# Substitutions in a nanobody against a DUF2846 domain-containing protein

The site on this DUF2846 domain-containing protein from Gammaproteobacteria posed a mixed chemical problem. Its strands carried isoleucines and methionines alongside charged residues, and its loops presented tyrosines and a tryptophan. A binder had to cover the greasy surface without leaving buried polar groups unpaired.

All structures and outcomes described here were computed, not measured.

Target sequence: MTPKHYSLILALTGLISSCALPPIPSPTDNTAIIKLYAQPGRSLMADKLDYNWVNDGRYFEVTEGEHRLSLIFQYDATETTGLFSNNSSNITCIITLNAHFEPNKIYTLEARPLINRSQLLLTHNNQTKVLDSSQVNSNCMPY

Starting nanobody: QVQLQESGGGLVQAGGSLRLSCAASGNISSISTMGWYRQAPGKEREFVAAIFGRRVRKYADSVKGRFTISRDNAKNTVYLQMNSLKPEDTAVYYCASDFRQYWGQGTQVTVSS

Computed backbone of the complex, before any changes:
Amino acid sequence: MTPKHYSLILALTGLISSCALPPIPSPTDNTAIIKLYAQPGRSLMADKLDYNWVNDGRYFEVTEGEHRLSLIFQYDATETTGLFSNNSSNITCIITLNAHFEPNKIYTLEARPLINRSQLLLTHNNQTKVLDSSQVNSNCMPY
Amino acid sequence: QVQLQESGGGLVQAGGSLRLSCAASGNISSISTMGWYRQAPGKEREFVAAIFGRRVRKYADSVKGRFTISRDNAKNTVYLQMNSLKPEDTAVYYCASDFRQYWGQGTQVTVSS
């Protein structure tokens, strides 16, 4: 075995490792997957599941039952005083959701801005519901 | 109830670096956002940097490219790495938690020319 084989292998593995994200998991008999969506120019990311930090901000993986989801939502807003905008028009919200989830399902959560708060839309089987304010709390500030 | 404790301030020459720390204690399980603000003598307190969750960061324009905010969630500590310091960075630096509800006592940073 020659040294050139090791060098070639190392170079290829290094390049491959820097380019790939793992796929989002599929749901199981015991779990559901909640995918996250925001309109272009906005960002919605997973923060905490049941008060524990999540490692991958693209989705939640939950067991059947009640869960508390914490999300970070960012969007740009025009200032309300007319023709001017500033850097503080970038709004960041922490959104919490308490909801029941069924296993073997894929849900999609979408966040949309309201005045001084955010709403969440939950989609499953092409049916979309605006989640009630009793399930959702949001706190938003300019940064 | 959350308590915040800053450390790492001091005197440094222009062009130098400092790292500030902010340790959080108390009922911290619901805390998601932490940040840094600063106040120079005779001026209003101004935003410096914030971290949202694990990885989402925001910076004031005056510090972009020079300052980096990070967190160690196992230690419940947020850091501000300040590089290429200028005399105009001289201020008391304050740590704040979610929605500026909790504040630390501040740490002095002085940048000499």
């Amino acid at each position: 075995m020659t040294p050139k084989h090791y060098s070639l292998i190392l170079a290829l593995t290094g390049l491959i490792s820097s380019c790939a994200l793992p796929p989002i998991p599929s749901p199981t008999d015991n779990t559901a997957i909640i995918k996250l969506y925001a309109q272009p120019g906005r960002s919605l990311m997973a923060d905490k599941l049941d008060y524990n930090w999540v490692n991958d901000g693209r989705y939640f993986e939950v067991t059947e039952g009640e869960h508390r989801l914490s999300l970070i939502f960012q969007y740009d807003a025009t200032e309300t005083t007319g023709l001017f905008s500033n850097n503080s028009s970038n709004i960041t919200c922490i959104i919490t959701l308490n909801a029941h989830f069924e296993p073997n399902k894929i849900y999609t959560l979408e966040a949309r801005p309201l005045i001084n708060r955010s709403q969440l839309l939950l989609t499953h089987n092409n049916q979309t519901k605006v989640l009630d304010s009793s399930q959702v709390n949001s706190n938003c500030m300019p940064y | 109830q959350v308590q915040l404790q800053e450390s790492g301030g001091g005197l440094v020459q222009a062009g130098g670096s400092l790292r500030l720390s902010c340790a959080a204690s108390g009922n911290i399980s619901s805390i998601s956002t932490m940040g840094w603000y600063r106040q120079a003598p005779g001026k209003e307190r101004e935003f410096v940097a914030a971290i949202f969750g694990r990885r989402v960061r925001k910076y004031a324009d005056s510090v972009k490219g020079r300052f980096t905010i990070s967190r160690d969630n196992a230690k419940n500590t947020v850091y501000l790495q300040m590089n290429s310091l200028k005399p105009e960075d001289t201020a008391v630096y304050y740590c704040a938690s979610d929605f500026r509800q909790y504040w630390g006592q501040g740490t002095q940073v002085t940048v000499s020319s």

Numbering is sequential along each chain, with no antibody scheme applied. Each step was compared with the reference, meaning the best design up to that point.

## Step 1: Arg54→Thr

Arg54, in the binder's CDR2, lay against target Trp53 and hydrogen-bonded to target Asn55. With threonine, predicted affinity was essentially unchanged, and the reference stayed. Thr54 kept the tryptophan contact without the hydrogen bond, suggesting that the bond contributed little.

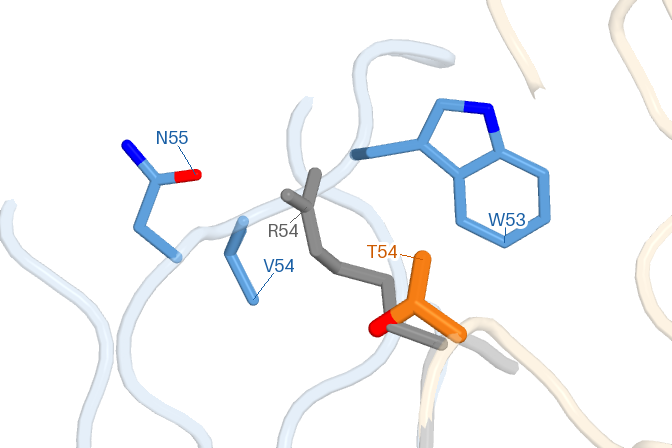
Arg54→Thr near target Trp53 and Asn55, with the old side chain gray, the new one orange and target residues blue. Only one of the repeated predictions is pictured each time, with dashes for its possible hydrogen bonds; a bond that most other predictions lack is treated as absent in the text.

## Step 2: Gly53→Tyr

Gly53 in CDR2 only grazed target Asp47, Trp53 and Ile72. Tyrosine was strongly disfavored by the calculation and was discarded. No reliable binding arrangement emerged, possibly because the ring could not fit where there had been only a hydrogen.

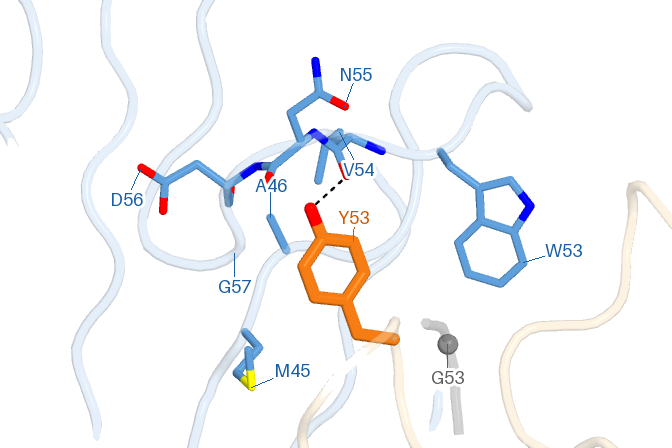
Gly53→Tyr with target Met45, Trp53 and neighboring residues.

## Step 3: Ile31→Phe

Ile31 in CDR1 used its backbone to hydrogen-bond to target Lys48. Predicted binding stayed about level, so isoleucine remained. Phe31 made the same bond, as was reasonable for an interaction that did not involve the binder's side chain.

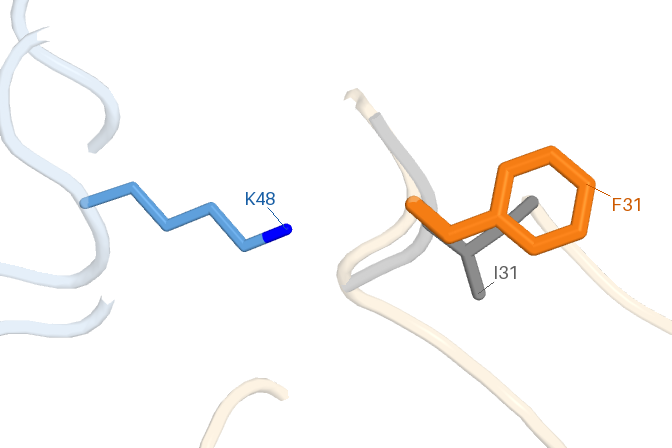
Ile31→Phe beside target Lys48.

## Step 4: Arg54→Leu

Binder Arg54 still contacted target Trp53 and Asn55. Predicted affinity rose with leucine, and this design became the reference. Leu54 rested on Trp53, while binder Ser29 and Ser30 gained contact with target Tyr51, and binder Val56 with target Ile72. Leucine probably offered the indole ring a better nonpolar partner than the charged arginine or the short threonine had.

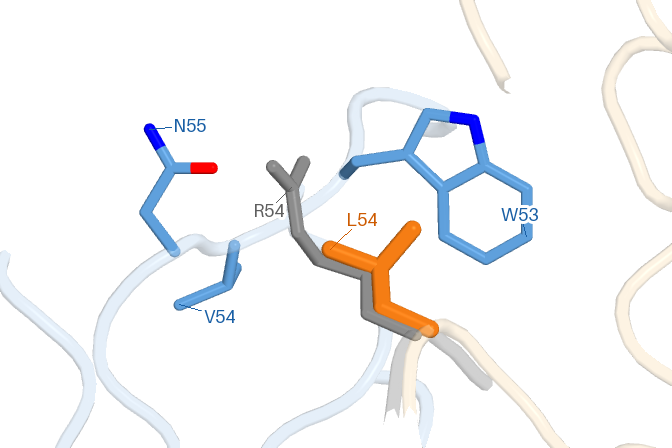
Arg54→Leu near target Trp53, Val54 and Asn55.

## Step 5: Ser29→Asn

Ser29 in CDR1 touched target Tyr51 and made a backbone hydrogen bond to target Lys48. The calculation favored asparagine, which was carried forward. Asn29 kept the bond but not the tyrosine contact. In CDR3, Phe99 traded target Tyr143 for Cys140, and Arg100 left target Met141. These changes did not clearly explain the gain.

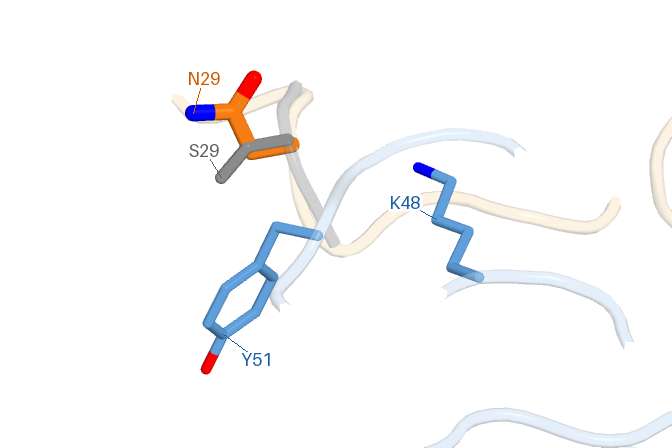
Ser29→Asn with target Lys48 and Tyr51.

## Step 6: Leu54→Glu

Binder Leu54 sat against target Trp53. Predicted binding was weaker with glutamate, so leucine stayed. Glu54 still touched the tryptophan and formed a salt bridge with target Lys48, but the nanobody docked differently. The ion pair may not have repaid the cost of taking water away from a carboxylate.

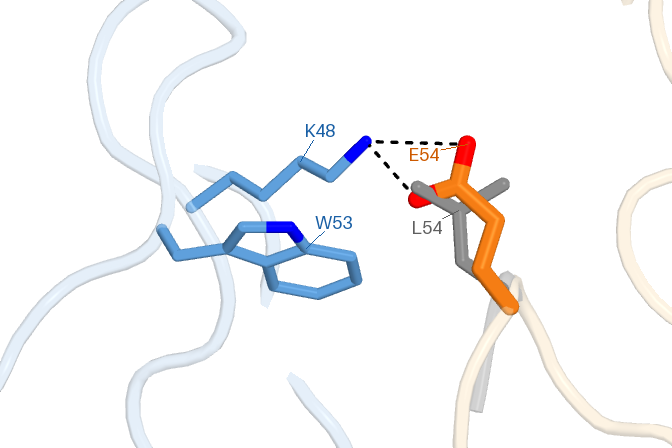
Leu54→Glu near target Lys48 and Trp53, with the old binder superposed on the new pose.

## Step 7: Thr33→Leu

Thr33 in CDR1 made only glancing contact with target Ile94. Leucine was expected to enhance affinity and joined the reference. Its contact with Ile94 was equally light, leaving the cause unclear, although a nonpolar side chain may have suited that hydrophobic neighborhood.

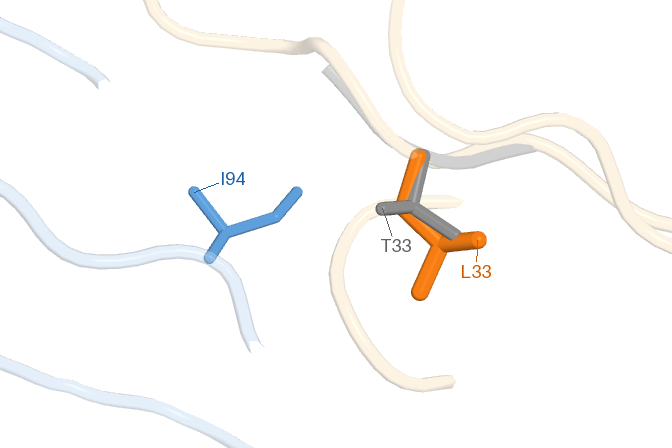
Thr33→Leu beside target Ile94.

## Step 8: Asn29→Glu

In the current reference, binder Asn29 touched target Tyr51 and held its backbone bond to target Lys48. Predicted affinity fell with glutamate, which was dropped. Both local contacts survived, but no salt bridge appeared, and binder Lys58 lost hydrogen bonds to the backbones of target Asn90 and Tyr143. Those losses may have outweighed new packing around target Tyr143 and Met141.

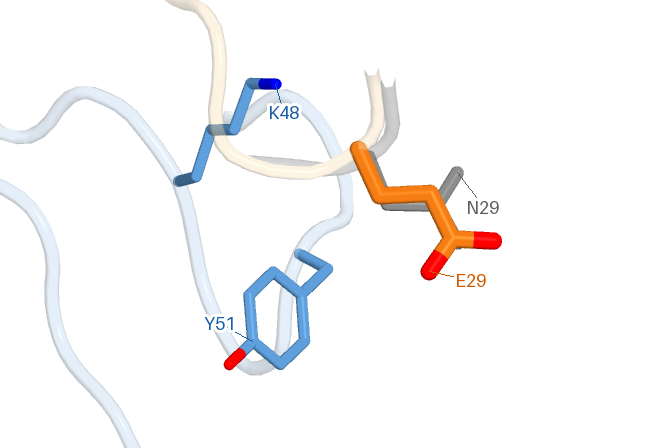
Asn29→Glu with target Lys48 and Tyr51.

## Step 9: Ile28→Thr/Arg100→Lys

Ile28 in CDR1 brushed target Lys48, and Arg100 in CDR3 brushed target Tyr143. The pair was favored by the calculation, and both substitutions were kept. Thr28 remained at the fringe of Lys48, while Lys100 had no persistent target contact. The contacts offered no explanation, and neither substitution could be credited alone.

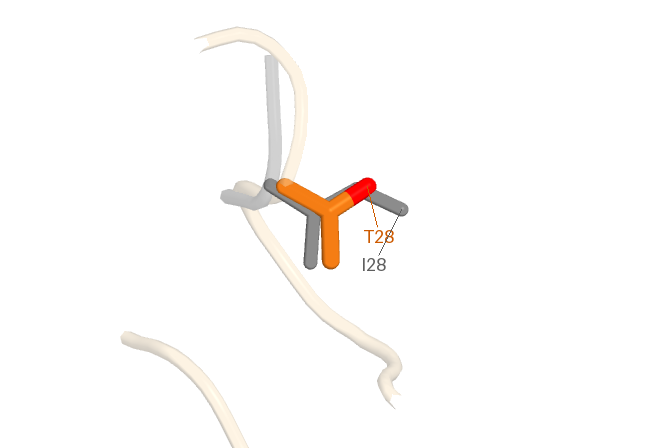
Ile28→Thr, with no target residue close enough to be drawn.

## Step 10: Gly53→Met

Binder Gly53 lay just within reach of target Asp47, Trp53 and Ile72. Predicted affinity fell sharply with methionine, and the reference stood. Met53 pressed against target Met45, Asp47 and Ile72. However, binder Phe52 lost target Ile94 and Met141, and binder Arg55 lost its hydrogen bond to the backbone of target Asn55. The added bulk apparently made its contacts at its neighbors' expense.

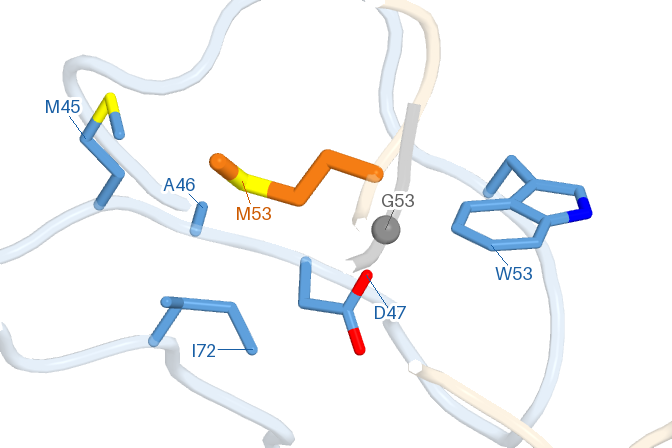
Gly53→Met among target Met45, Asp47, Trp53 and Ile72.

## Step 11: Asn29→Val/Phe52→Leu

Binder Asn29 contacted target Lys48 and Tyr51, while Phe52 in CDR2 nestled among target Ile72, Thr92, Ile94, Met141 and Tyr143. Predicted binding was much weaker, and neither substitution was kept. Val29 preserved the contacts at its position, but Leu52 reached only Ile72 and Thr92. Losing the ring's broad surface was a plausible cause, though the valine could also have contributed.

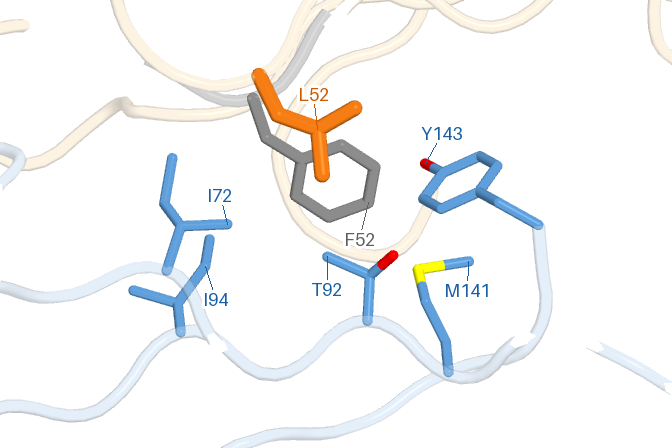
Phe52→Leu with target Ile72, Thr92, Ile94, Met141 and Tyr143.

## Step 12: Leu33→Ile/Leu54→Phe

Binder Leu33 skimmed target Ile94 and Met141, and binder Leu54 leaned on target Trp53. The calculation strongly disfavored the pair, so both leucines stayed. In a shifted pose, Ile33 met target Ile94 and Tyr143, while Phe54 lay on target Asn55 instead of Trp53. Binder Phe52 also lost Ile94 and Met141. Either the β-branched isoleucine or the larger ring might have upset the fit.

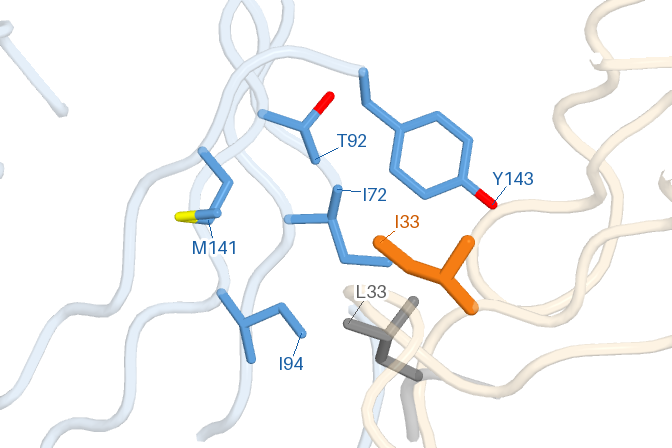
Leu33→Ile near target Ile94, Met141 and Tyr143.

## Step 13: Gly53→Arg

Binder Gly53 had only faint contact with target Asp47, Trp53 and Ile72. Arginine was expected to reduce affinity greatly and was rejected. The complex could not be modelled with confidence, suggesting that a charge complementary to Asp47 could not make up for a lack of room.

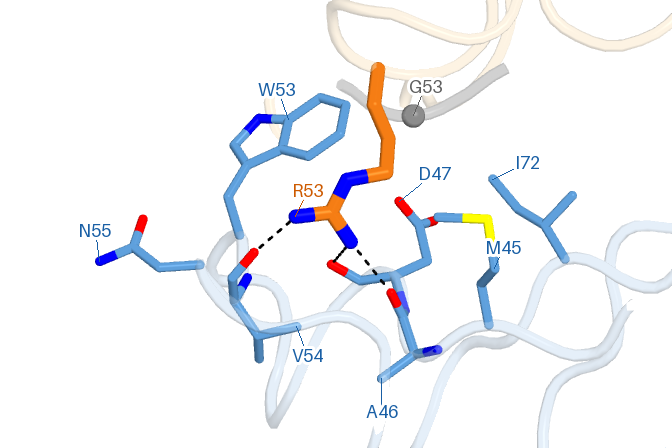
Gly53→Arg with target Met45, Asp47, Trp53 and Ile72.

## Step 14: Phe52→Trp/Tyr59→Gly

Binder Phe52 covered the patch around target Ile72, Ile94 and Met141, and Tyr59, also in CDR2, grazed target Tyr143. Predicted affinity fell steeply, leaving the reference unchanged. There was no dependable pose to interpret. Tryptophan may have been too large, or glycine may have loosened the end of CDR2.

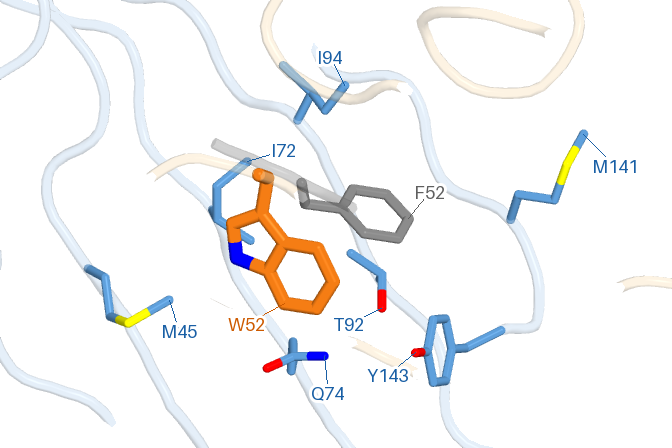
Phe52→Trp among target Ile72, Thr92, Ile94, Met141 and Tyr143.

## Step 15: Gly53→His

Binder Gly53 bordered target Asp47, Trp53 and Ile72. Histidine made predicted binding far weaker, and glycine was retained. His53 contacted all of these plus target Met45 and Val54, with hydrogen bonds to Asp47 and the Val54 backbone. As with methionine, though, binder Arg55 lost its bond to target Asn55. The loop probably needed glycine's small size or backbone freedom more than extra contacts.

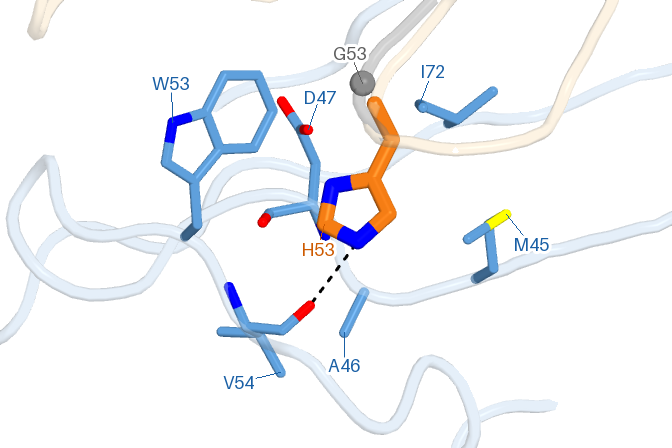
Gly53→His with target Met45, Asp47, Trp53, Val54 and Ile72.

## Step 16: Phe52→Thr

The ring of binder Phe52 spanned target Ile72, Thr92, Ile94, Met141 and Tyr143. Threonine was heavily disfavored by the calculation and was not adopted. Thr52 reached only Ile72, the pose shifted, and binder Leu54 came away from target Trp53. This lone substitution suggested that the ring helped seat the whole loop.

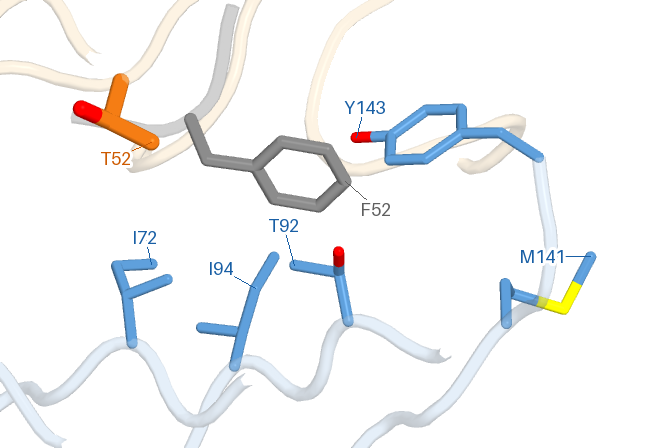
Phe52→Thr with target Ile72, Thr92, Ile94, Met141 and Tyr143.

## Ile28→Thr/Ser29→Asn/Thr33→Leu/Arg54→Leu/Arg100→Lys

The best design overall was the reference established in step 9. Its predicted binding was far stronger than the starting nanobody's, and its interface was modelled with confidence.

Final sequence: QVQLQESGGGLVQAGGSLRLSCAASGNTNSISLMGWYRQAPGKEREFVAAIFGLRVRKYADSVKGRFTISRDNAKNTVYLQMNSLKPEDTAVYYCASDFKQYWGQGTQVTVSS

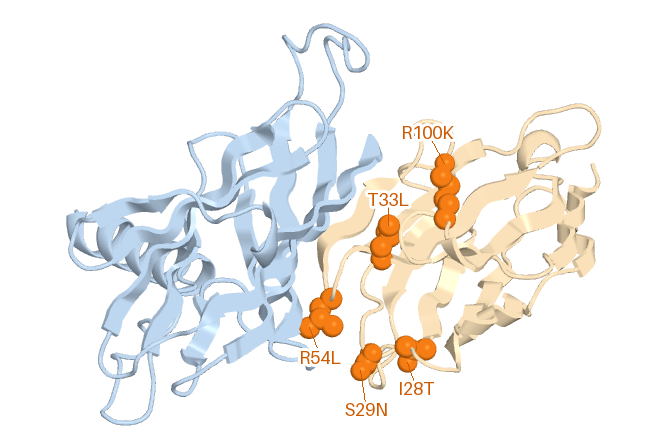
The final complex, with the target pale blue, the binder pale orange and the substituted side chains as orange spheres.

## What the predictions favored at this site

The modelled interface centered on CDR2. The predictions favored phenylalanine at binder position 52 over the target's Ile72, Ile94 and Met141 patch, glycine at 53, and a medium-sized aliphatic side chain at 54 against target Trp53. Binder Val56 and Phe99 extended the nonpolar coverage, binder Phe47 and Lys58 met target Tyr143, and framework Arg71 and Lys75 lay against target Trp53.

CDR1 supplied hydrogen bonds, from the backbones of positions 29 and 31 to target Lys48 and from Ser32 to target Asp47. Asparagine was preferred at 29 and leucine at 33, while binder Thr28 and Lys100 were supported only as a pair.

The predictions argued against glutamate at 29 or 54, against shrinking Phe52, and most consistently against bulky side chains at 53. An added salt bridge or hydrogen bond did not raise predicted affinity when it came with a disturbed CDR2 fit.